Q: What chemical problem does this site on thioredoxin-like protein 4B pose for a nanobody?

A: Its helices and loops mix greasy side chains with acidic ones and an arginine, so a binder must cover nonpolar surface without stranding charges. All structures here are computed, and every statement about binding rests on a prediction rather than a measurement.

Q: The target sequence is: MSYLLRGLETKLDIDAAITQTKDKVLVLRFGRTQDAVCMQMDDILAKCEIELGRMASIYTIDTDIDEVEIYCQYFDISLIPSTVFYFNGQHMKVDFRTPDHTKFVGAFYEKQDCIDLIEVSFDCMRSCIMGF

The starting nanobody is: EVQLVESGGGTVQPGGSLRLSCEVSGTFSKIIHAGWDRQAPGKQRELVATIILHSITNYADSVKGRFAISRDKDKNTVYLEMNNLKPEDTAVYYCDVKVYQRRSGELIHSWGQGTQVTVSS

Co-folded model of the target and the binder:
């Protein structure tokens, strides 16, 4: 049994994760833990977090929880899984050659896709932040 | 900087097959996105296929089931396998890549010069 991802269940917990996660890529997976595609995504994310522990913090957010609905609306979550990325309180935008650069919709099927995305995100945001 | 060299174009009969290659060289750490666009004479440039990271692919409806995009991570090469070619596939095909350059911390988008594909009876 692989390491299980932690869940965020309240607006306050999500607020805290966004504001208090420092010098790591914050990964917020919106969906449902029992959904088959979400389970595929979560399996890959868990393996990535073990390998990349110092570069990323990864949480699940259950879209059926009323208290988190404001974030589902804010990120326009209509398909699951949908995953958003933050670094030091800043929402990361990544061009997946789709109209929506604010989130990744769907699952990873290879661990290396997830690792490369997180490593590039971590390196890029540190460089941009230090820009002197 | 980043150079793209496309190859594999040519003339084929309807129903034929071609494989396009795009070799990516220069100073960069990783290819983040790669893809192929095409432009027929008098028409707008259109997206054909993309590969994100290693395995996340998207295709234009007009080529689904006939075209396959892939990449060879070790050689930094992106391929487009084109099967069951039709006259309407005639176009100049352009490779594009977005690469991460660690030194600058930037993503750099580059385009190739294009390779002609002609499908004629």
């Amino acid at each position: 049994m692989s390491y299980l991802l932690r869940g965020l269940e309240t607006k306050l917990d999500i607020d805290a994760a966004i504001t208090q996660t420092k010098d790591k890529v914050l990964v917020l997976r919106f969906g449902r833990t029992q959904d088959a595609v979400c389970m595929q995504m979560d399996d890959i994310l868990a393996k990535c977090e073990i390998e990349l522990g110092r570069m990323a913090s990864i949480y699940t957010i259950d879209t059926d929880i009323d208290e988190v609905e404001i974030y589902c609306q804010y990120f326009d979550i209509s398909l699951i899984p949908s995953t958003v990325f933050y670094f030091n309180g800043q929402h990361m935008k990544v061009d997946f050659r789709t109209p929506d650069h604010t989130k990744f919709v769907g699952a990873f099927y290879e661990k290396q896709d997830c690792i490369d995305l997180i490593e590039v995100s971590f390196d890029c945001m540190r460089s941009c932040i230090m820009g002197f | 900087e980043v150079q793209l060299v496309e190859s594999g174009g040519g003339t084929v009969q309807p129903g034929g097959s071609l494989r396009l290659s795009c070799e990516v060289s220069g100073t960069f750490s990783k290819i983040i996105h790669a893809g192929w666009d095409r432009q027929a004479p008098g028409k707008q440039r259109e997206l054909v296929a993309t590969i994100i990271l290693h395995s996340i692919t998207n295709y234009a409806d007009s080529v689904k089931g006939r075209f396959a995009i892939s990449r060879d991570k070790d050689k930094n090469t992106v391929y487009l396998e084109m099967n069951n070619l039709k006259p309407e596939d005639t176009a100049v095909y352009y490779c594009d890549v977005k690469v991460y350059q660690r030194r600058s911390g930037e993503l750099i988008h580059s385009w190739g010069q294009g390779t002609q594909v002609t499908v004629s009876s």

Numbering is sequential along each chain, not by an antibody scheme. Changed positions are the binder's, and their partners are the target's.

The first trial changes I to R at position 52 in CDR2 and G to A at position 105 in CDR3. I52 rests on F96, and G105 grazes C124 and S127. What happens?

A: The variant scores far below the start, with no reliable pose. Forcing a charge against an aromatic ring is a plausible cause.

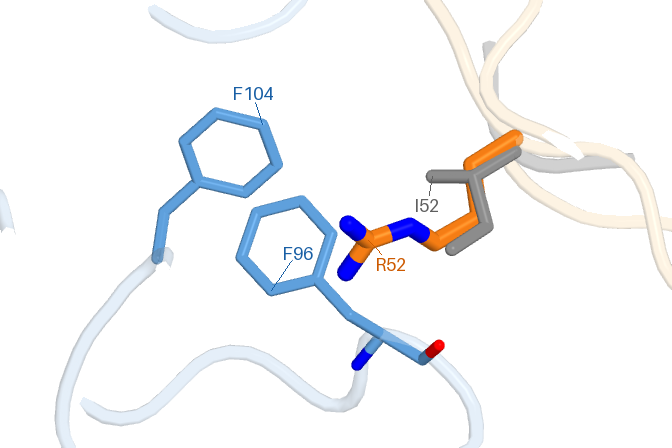
I to R at position 52, overlaid on the earlier pose near F96 and F104, with the old side chain gray, the new orange and target residues blue. The close-ups each come from a single predicted structure, whose polar contacts are dashed; the discussion ignores those that don't recur across predictions.

Q: What about H to R at position 33 in CDR1, with H to Q at position 54? H33 lies against R97; H54 touches Q112 and hydrogen-bonds to D113 and D116.

A: The score is essentially unchanged, so the start stays. Q54 keeps the hydrogen bonds. R33 gains a salt bridge to D95, perhaps offset by repulsion from R97.

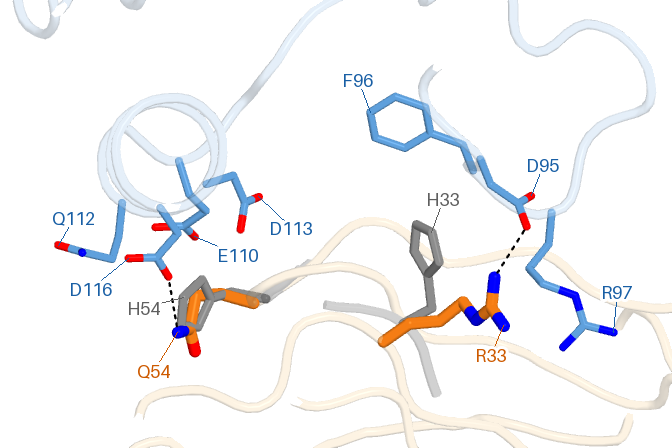
H to R at position 33 and H to Q at position 54, with D95, R97, D113 and D116.

Q: Next come I to M at position 32, which touches V120, and S to T at position 55, which touches E110 and hydrogen-bonds to D113.

A: Predicted affinity rises, making this the current lead. M32 still meets V120, while T55 adds packing and a backbone hydrogen bond with D113. Threonine may steady the loop, though either change could be responsible.

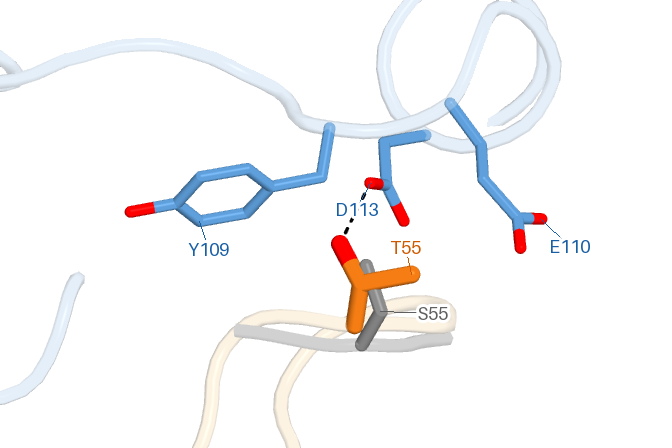
S to T at position 55, with Y109, E110 and D113.

Q: And H to A at position 54, with Y to F at position 100? H54 bonds to D113 and D116; Y100 covers V120, D123 and C124.

A: This pair is superior by the score and is carried forward. A54 keeps only the backbone bond to D113, F100 covers the same patch, and binder D37 gains a salt bridge with R97. Shedding polar groups may make the interface cheaper to bury.

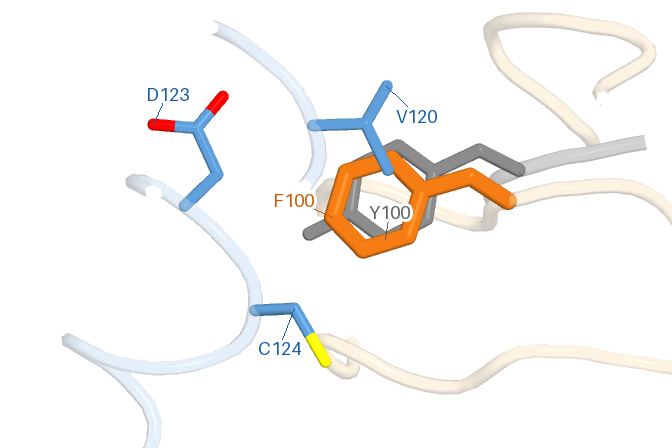
Y to F at position 100, with V120, D123 and C124.

Q: How about D to Y at position 96, which pairs with R97, and G to K at position 105, which brushes C124, S127 and I129?

A: It scores level with the current lead, which stays. Y96 trades the salt bridge for packing on R97, and K105 pairs with D123 but approaches R126. Gains and losses may cancel.

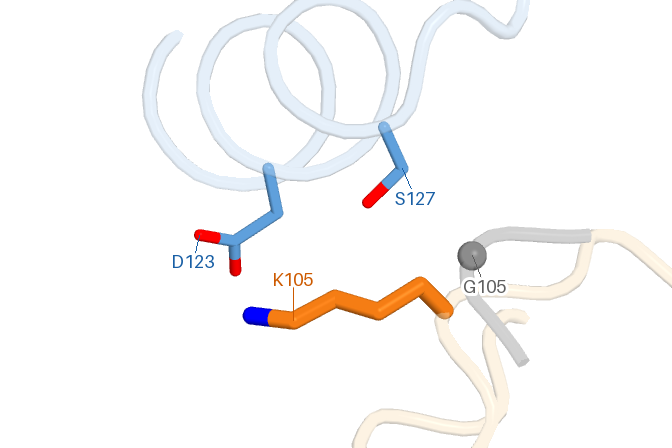
G to K at position 105, with D123 and S127.

Q: Take T to Y at position 55, which touches E110 and bonds to D113, and G to H at the lightly engaged position 105.

A: Predicted affinity falls sharply. Y55 reaches F108 and Y109, and H105 meets S127, but binder L53, A54 and I56 each lose a contact. The large ring probably displaces CDR2.

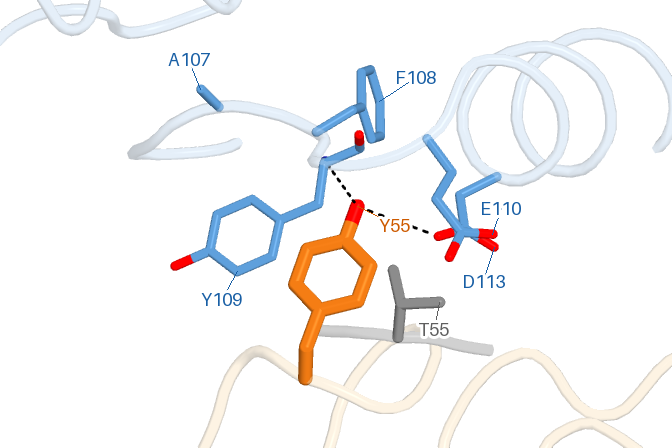
T to Y at position 55, with F108, Y109 and D113.

Q: What of L to F at position 53, lying on D113 and L117, and L to I at position 107, lying on C124 and F132?

A: That is computed to be unfavorable. I107 keeps its partners, while F53 additionally reaches F96, D116 and V120. The wider contact may amount to crowding.

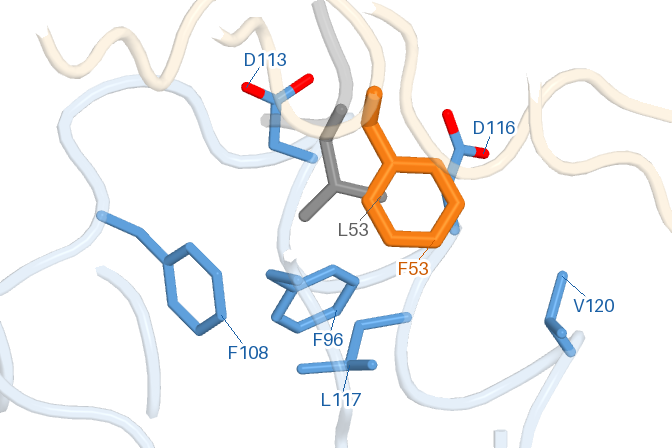
L to F at position 53, with F96, D113, D116, L117 and V120.

Q: Now H to R at position 33, against F96 and R97, and F to Y at position 100, against V120, D123 and C124?

A: It scores far below the current lead and has no dependable pose. R33 and Y100 coexisted without penalty in the second trial, so the surrounding residues seem to matter.

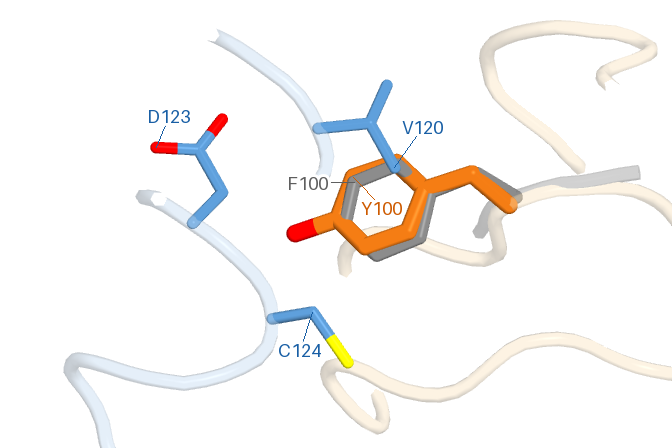
F to Y at position 100, with V120, D123 and C124.

Q: Consider M to I at position 32, now touching V120 and F132, and T to S at position 55, beside E110 and D113.

A: This reversal is greatly inferior by the score. I32 keeps its partners and S55 its hydrogen bonds, but S55 leaves E110, and binder F100 leaves V120. Small shape differences apparently spread across the interface.

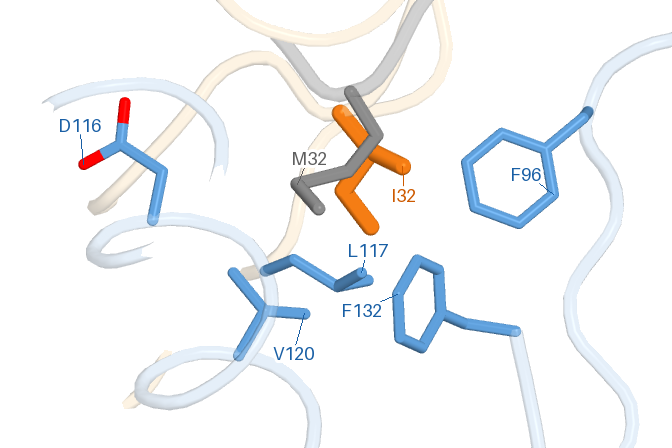
M to I at position 32, with L117, V120 and F132.

Q: What follows from R to S at position 102, which pairs with D123, and L to G at position 107, which covers C124 and F132?

A: Predicted affinity falls steeply, and no credible pose emerges. Removing both a salt bridge and nonpolar cover probably unmoors CDR3.

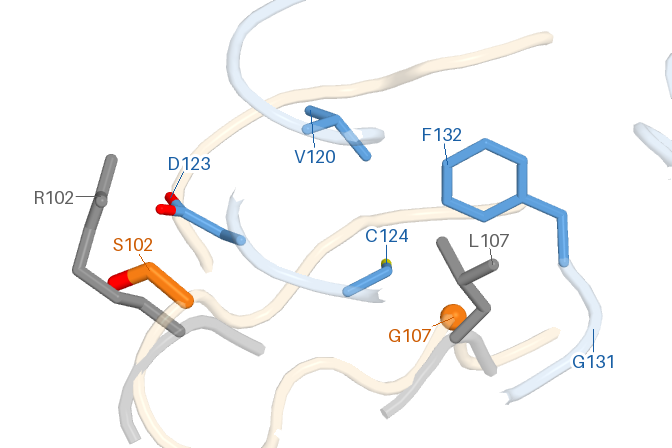
R to S at position 102 and L to G at position 107, with D123, C124 and F132.

Q: Then G to A at position 105 and E to R at position 106? G105 skims C124, S127 and I129; E106 has no lasting partner.

A: The variant scores above the current lead and replaces it. Both new residues only graze the target, while binder T55 and I56 gain Y109. Local contacts don't explain the gain, though added positive charge may suit this acidic site. The presence of A105 also points to R52 as the first trial's problem.

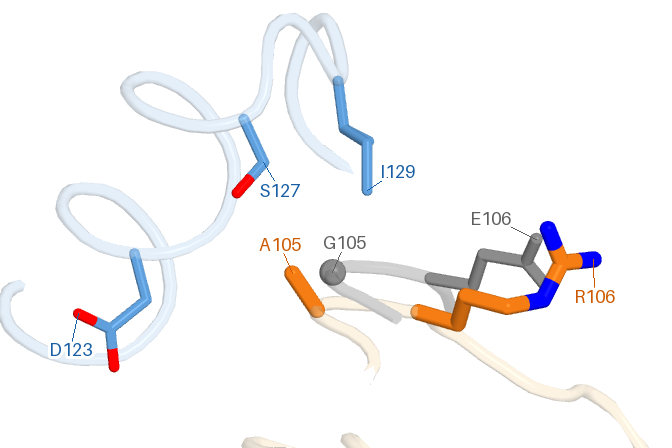
G to A at position 105 and E to R at position 106, with D123, S127 and I129.

Q: What about K to G at position 98, which bonds to the D95 backbone, and H to R at position 109, which brushes R97?

A: The pair is inferior by the score. G98 loses its contact, R109 brings a like charge against R97, and binder W111 leaves that arginine. Any of these could contribute.

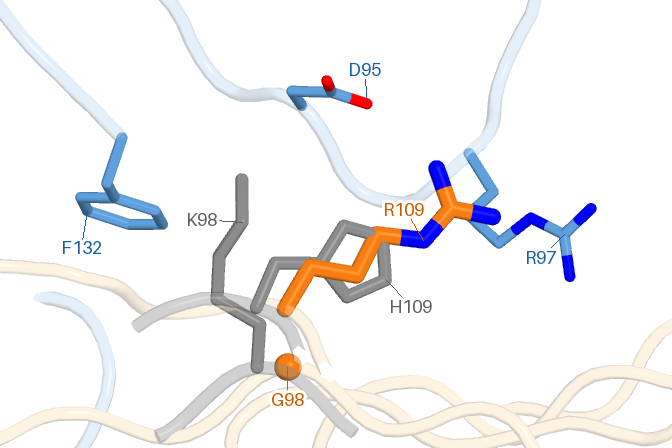
K to G at position 98 and H to R at position 109, with D95 and R97.

Q: Next are A to N at position 54, backbone-bonded to D113, and I to M at position 56, against F104, F108 and Y109.

A: Predicted affinity falls. N54 adds hydrogen bonds to D113 and D116, but M56 leaves Y109 and binder T55 loses its backbone bond. The new bonds apparently cannot repay the altered fit.

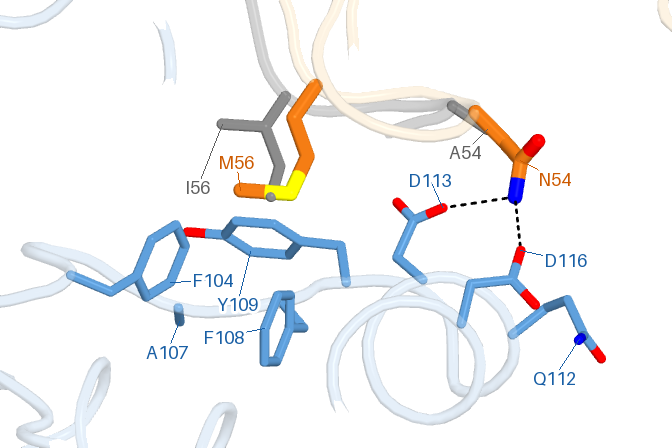
A to N at position 54 and I to M at position 56, with F104, F108, Y109, D113 and D116.

Q: And I to M at position 52, on F96, with L to I at position 53, on D113 and L117?

A: These are computed to be highly unfavorable, leaving the pose uncertain. Both stay nonpolar, which suggests that shape matters here.

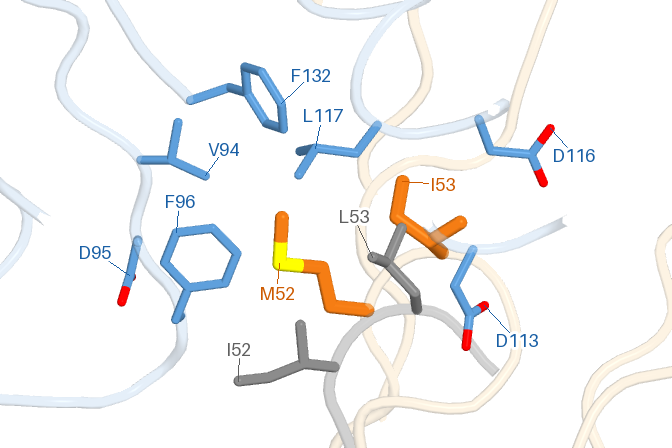
I to M at position 52 and L to I at position 53, with F96, D113 and L117.

Q: How do L to V at position 53 and T to A at position 55 fare? Both meet D113; L53 also touches L117, and T55 touches Y109 and E110.

A: They score far below the current lead, without a trustworthy pose. Valine shortens the reach and alanine lacks the hydroxyl, probably loosening the hold around D113.

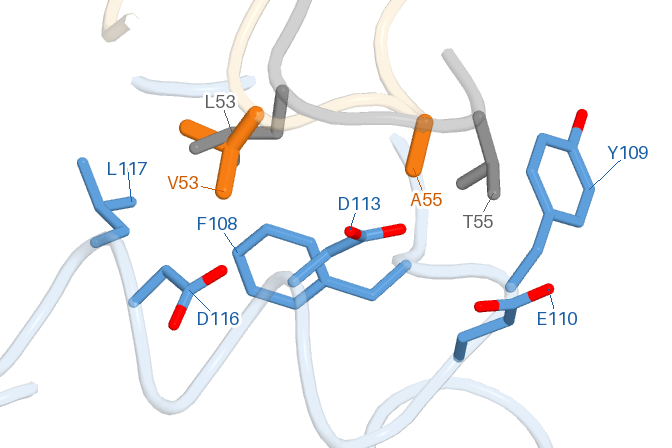
L to V at position 53 and T to A at position 55, with E110, D113 and L117.

Q: Take T to S at position 55, with those same partners, and K to L at position 98, bonded to the D95 backbone.

A: The result is inferior by the score. S55 keeps its hydrogen bonds, but it and binder I56 lose Y109. L98 swaps its bond for contact with F132, seemingly too little compensation.

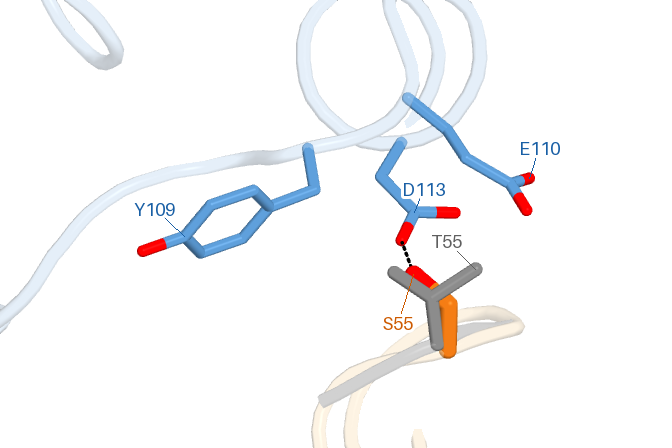
T to S at position 55, with Y109, E110 and D113.

Q: What about I to Y at position 52, on F96, and F to K at position 100, on V120, D123 and C124?

A: Predicted affinity falls heavily, and no convincing pose appears. Tyrosine may be too bulky, and lysine is likely a poor cover for V120 and C124.

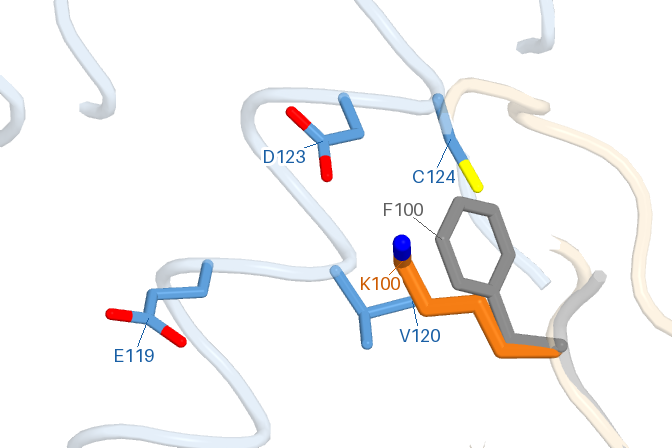
F to K at position 100, overlaid on the earlier pose near V120, D123 and C124.

Q: And A to L at position 54, backbone-bonded to D113, with R to K at position 102, paired with D123?

A: This is computed to be strongly unfavorable. L54 adds no contact, K102 only grazes D123, and binder D37 loses R97. Lysine's shorter reach may be a cause.

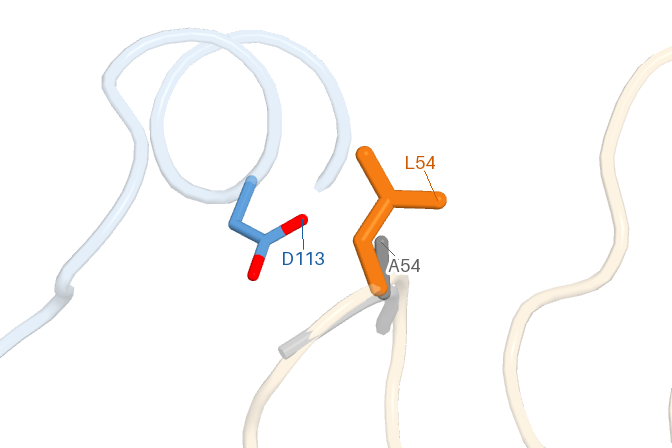
A to L at position 54, with D113.

Q: Which design is best overall?

A: The one from the eleventh trial, carrying M32, A54, T55, F100, A105 and R106. It scores far above the start, with a confidently modelled interface.

Its sequence is: EVQLVESGGGTVQPGGSLRLSCEVSGTFSKIMHAGWDRQAPGKQRELVATIILATITNYADSVKGRFAISRDKDKNTVYLEMNNLKPEDTAVYYCDVKVFQRRSARLIHSWGQGTQVTVSS

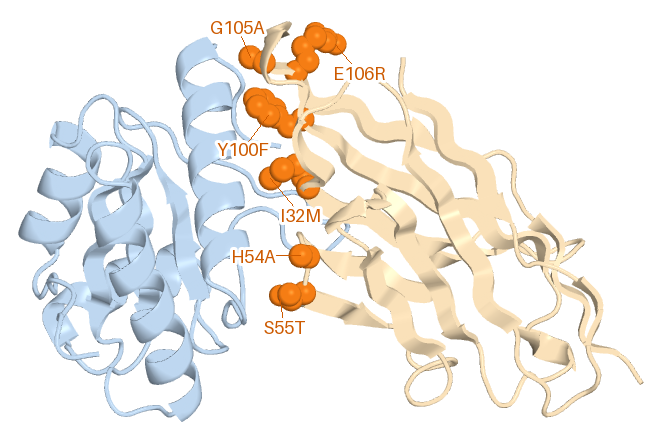
The final complex, target pale blue and binder pale orange, with side chains that differ from the start as orange spheres.

Q: What does this target want from a binder?

A: Changes came in pairs, so individual credit is uncertain. The predictions favor closely fitted nonpolar residues in CDR2: I52 on F96, L53 on L117, and I56 on F104, F108 and Y109. Between them, a small A54 and the hydroxyl-bearing T55 hold D113. M32, F100 and L107 cover the patch formed by V120, C124 and F132.

They also retain polar partners: K30 for D116, R102 for D123, K98 for the D95 backbone, and acidic D37 and D96 for R97. They disfavor reshaping positions 52 and 53, adding bulk at 55, or stripping side chains from 98, 102 and 107, and they show no reward for placing more positive charge beside the target's R97.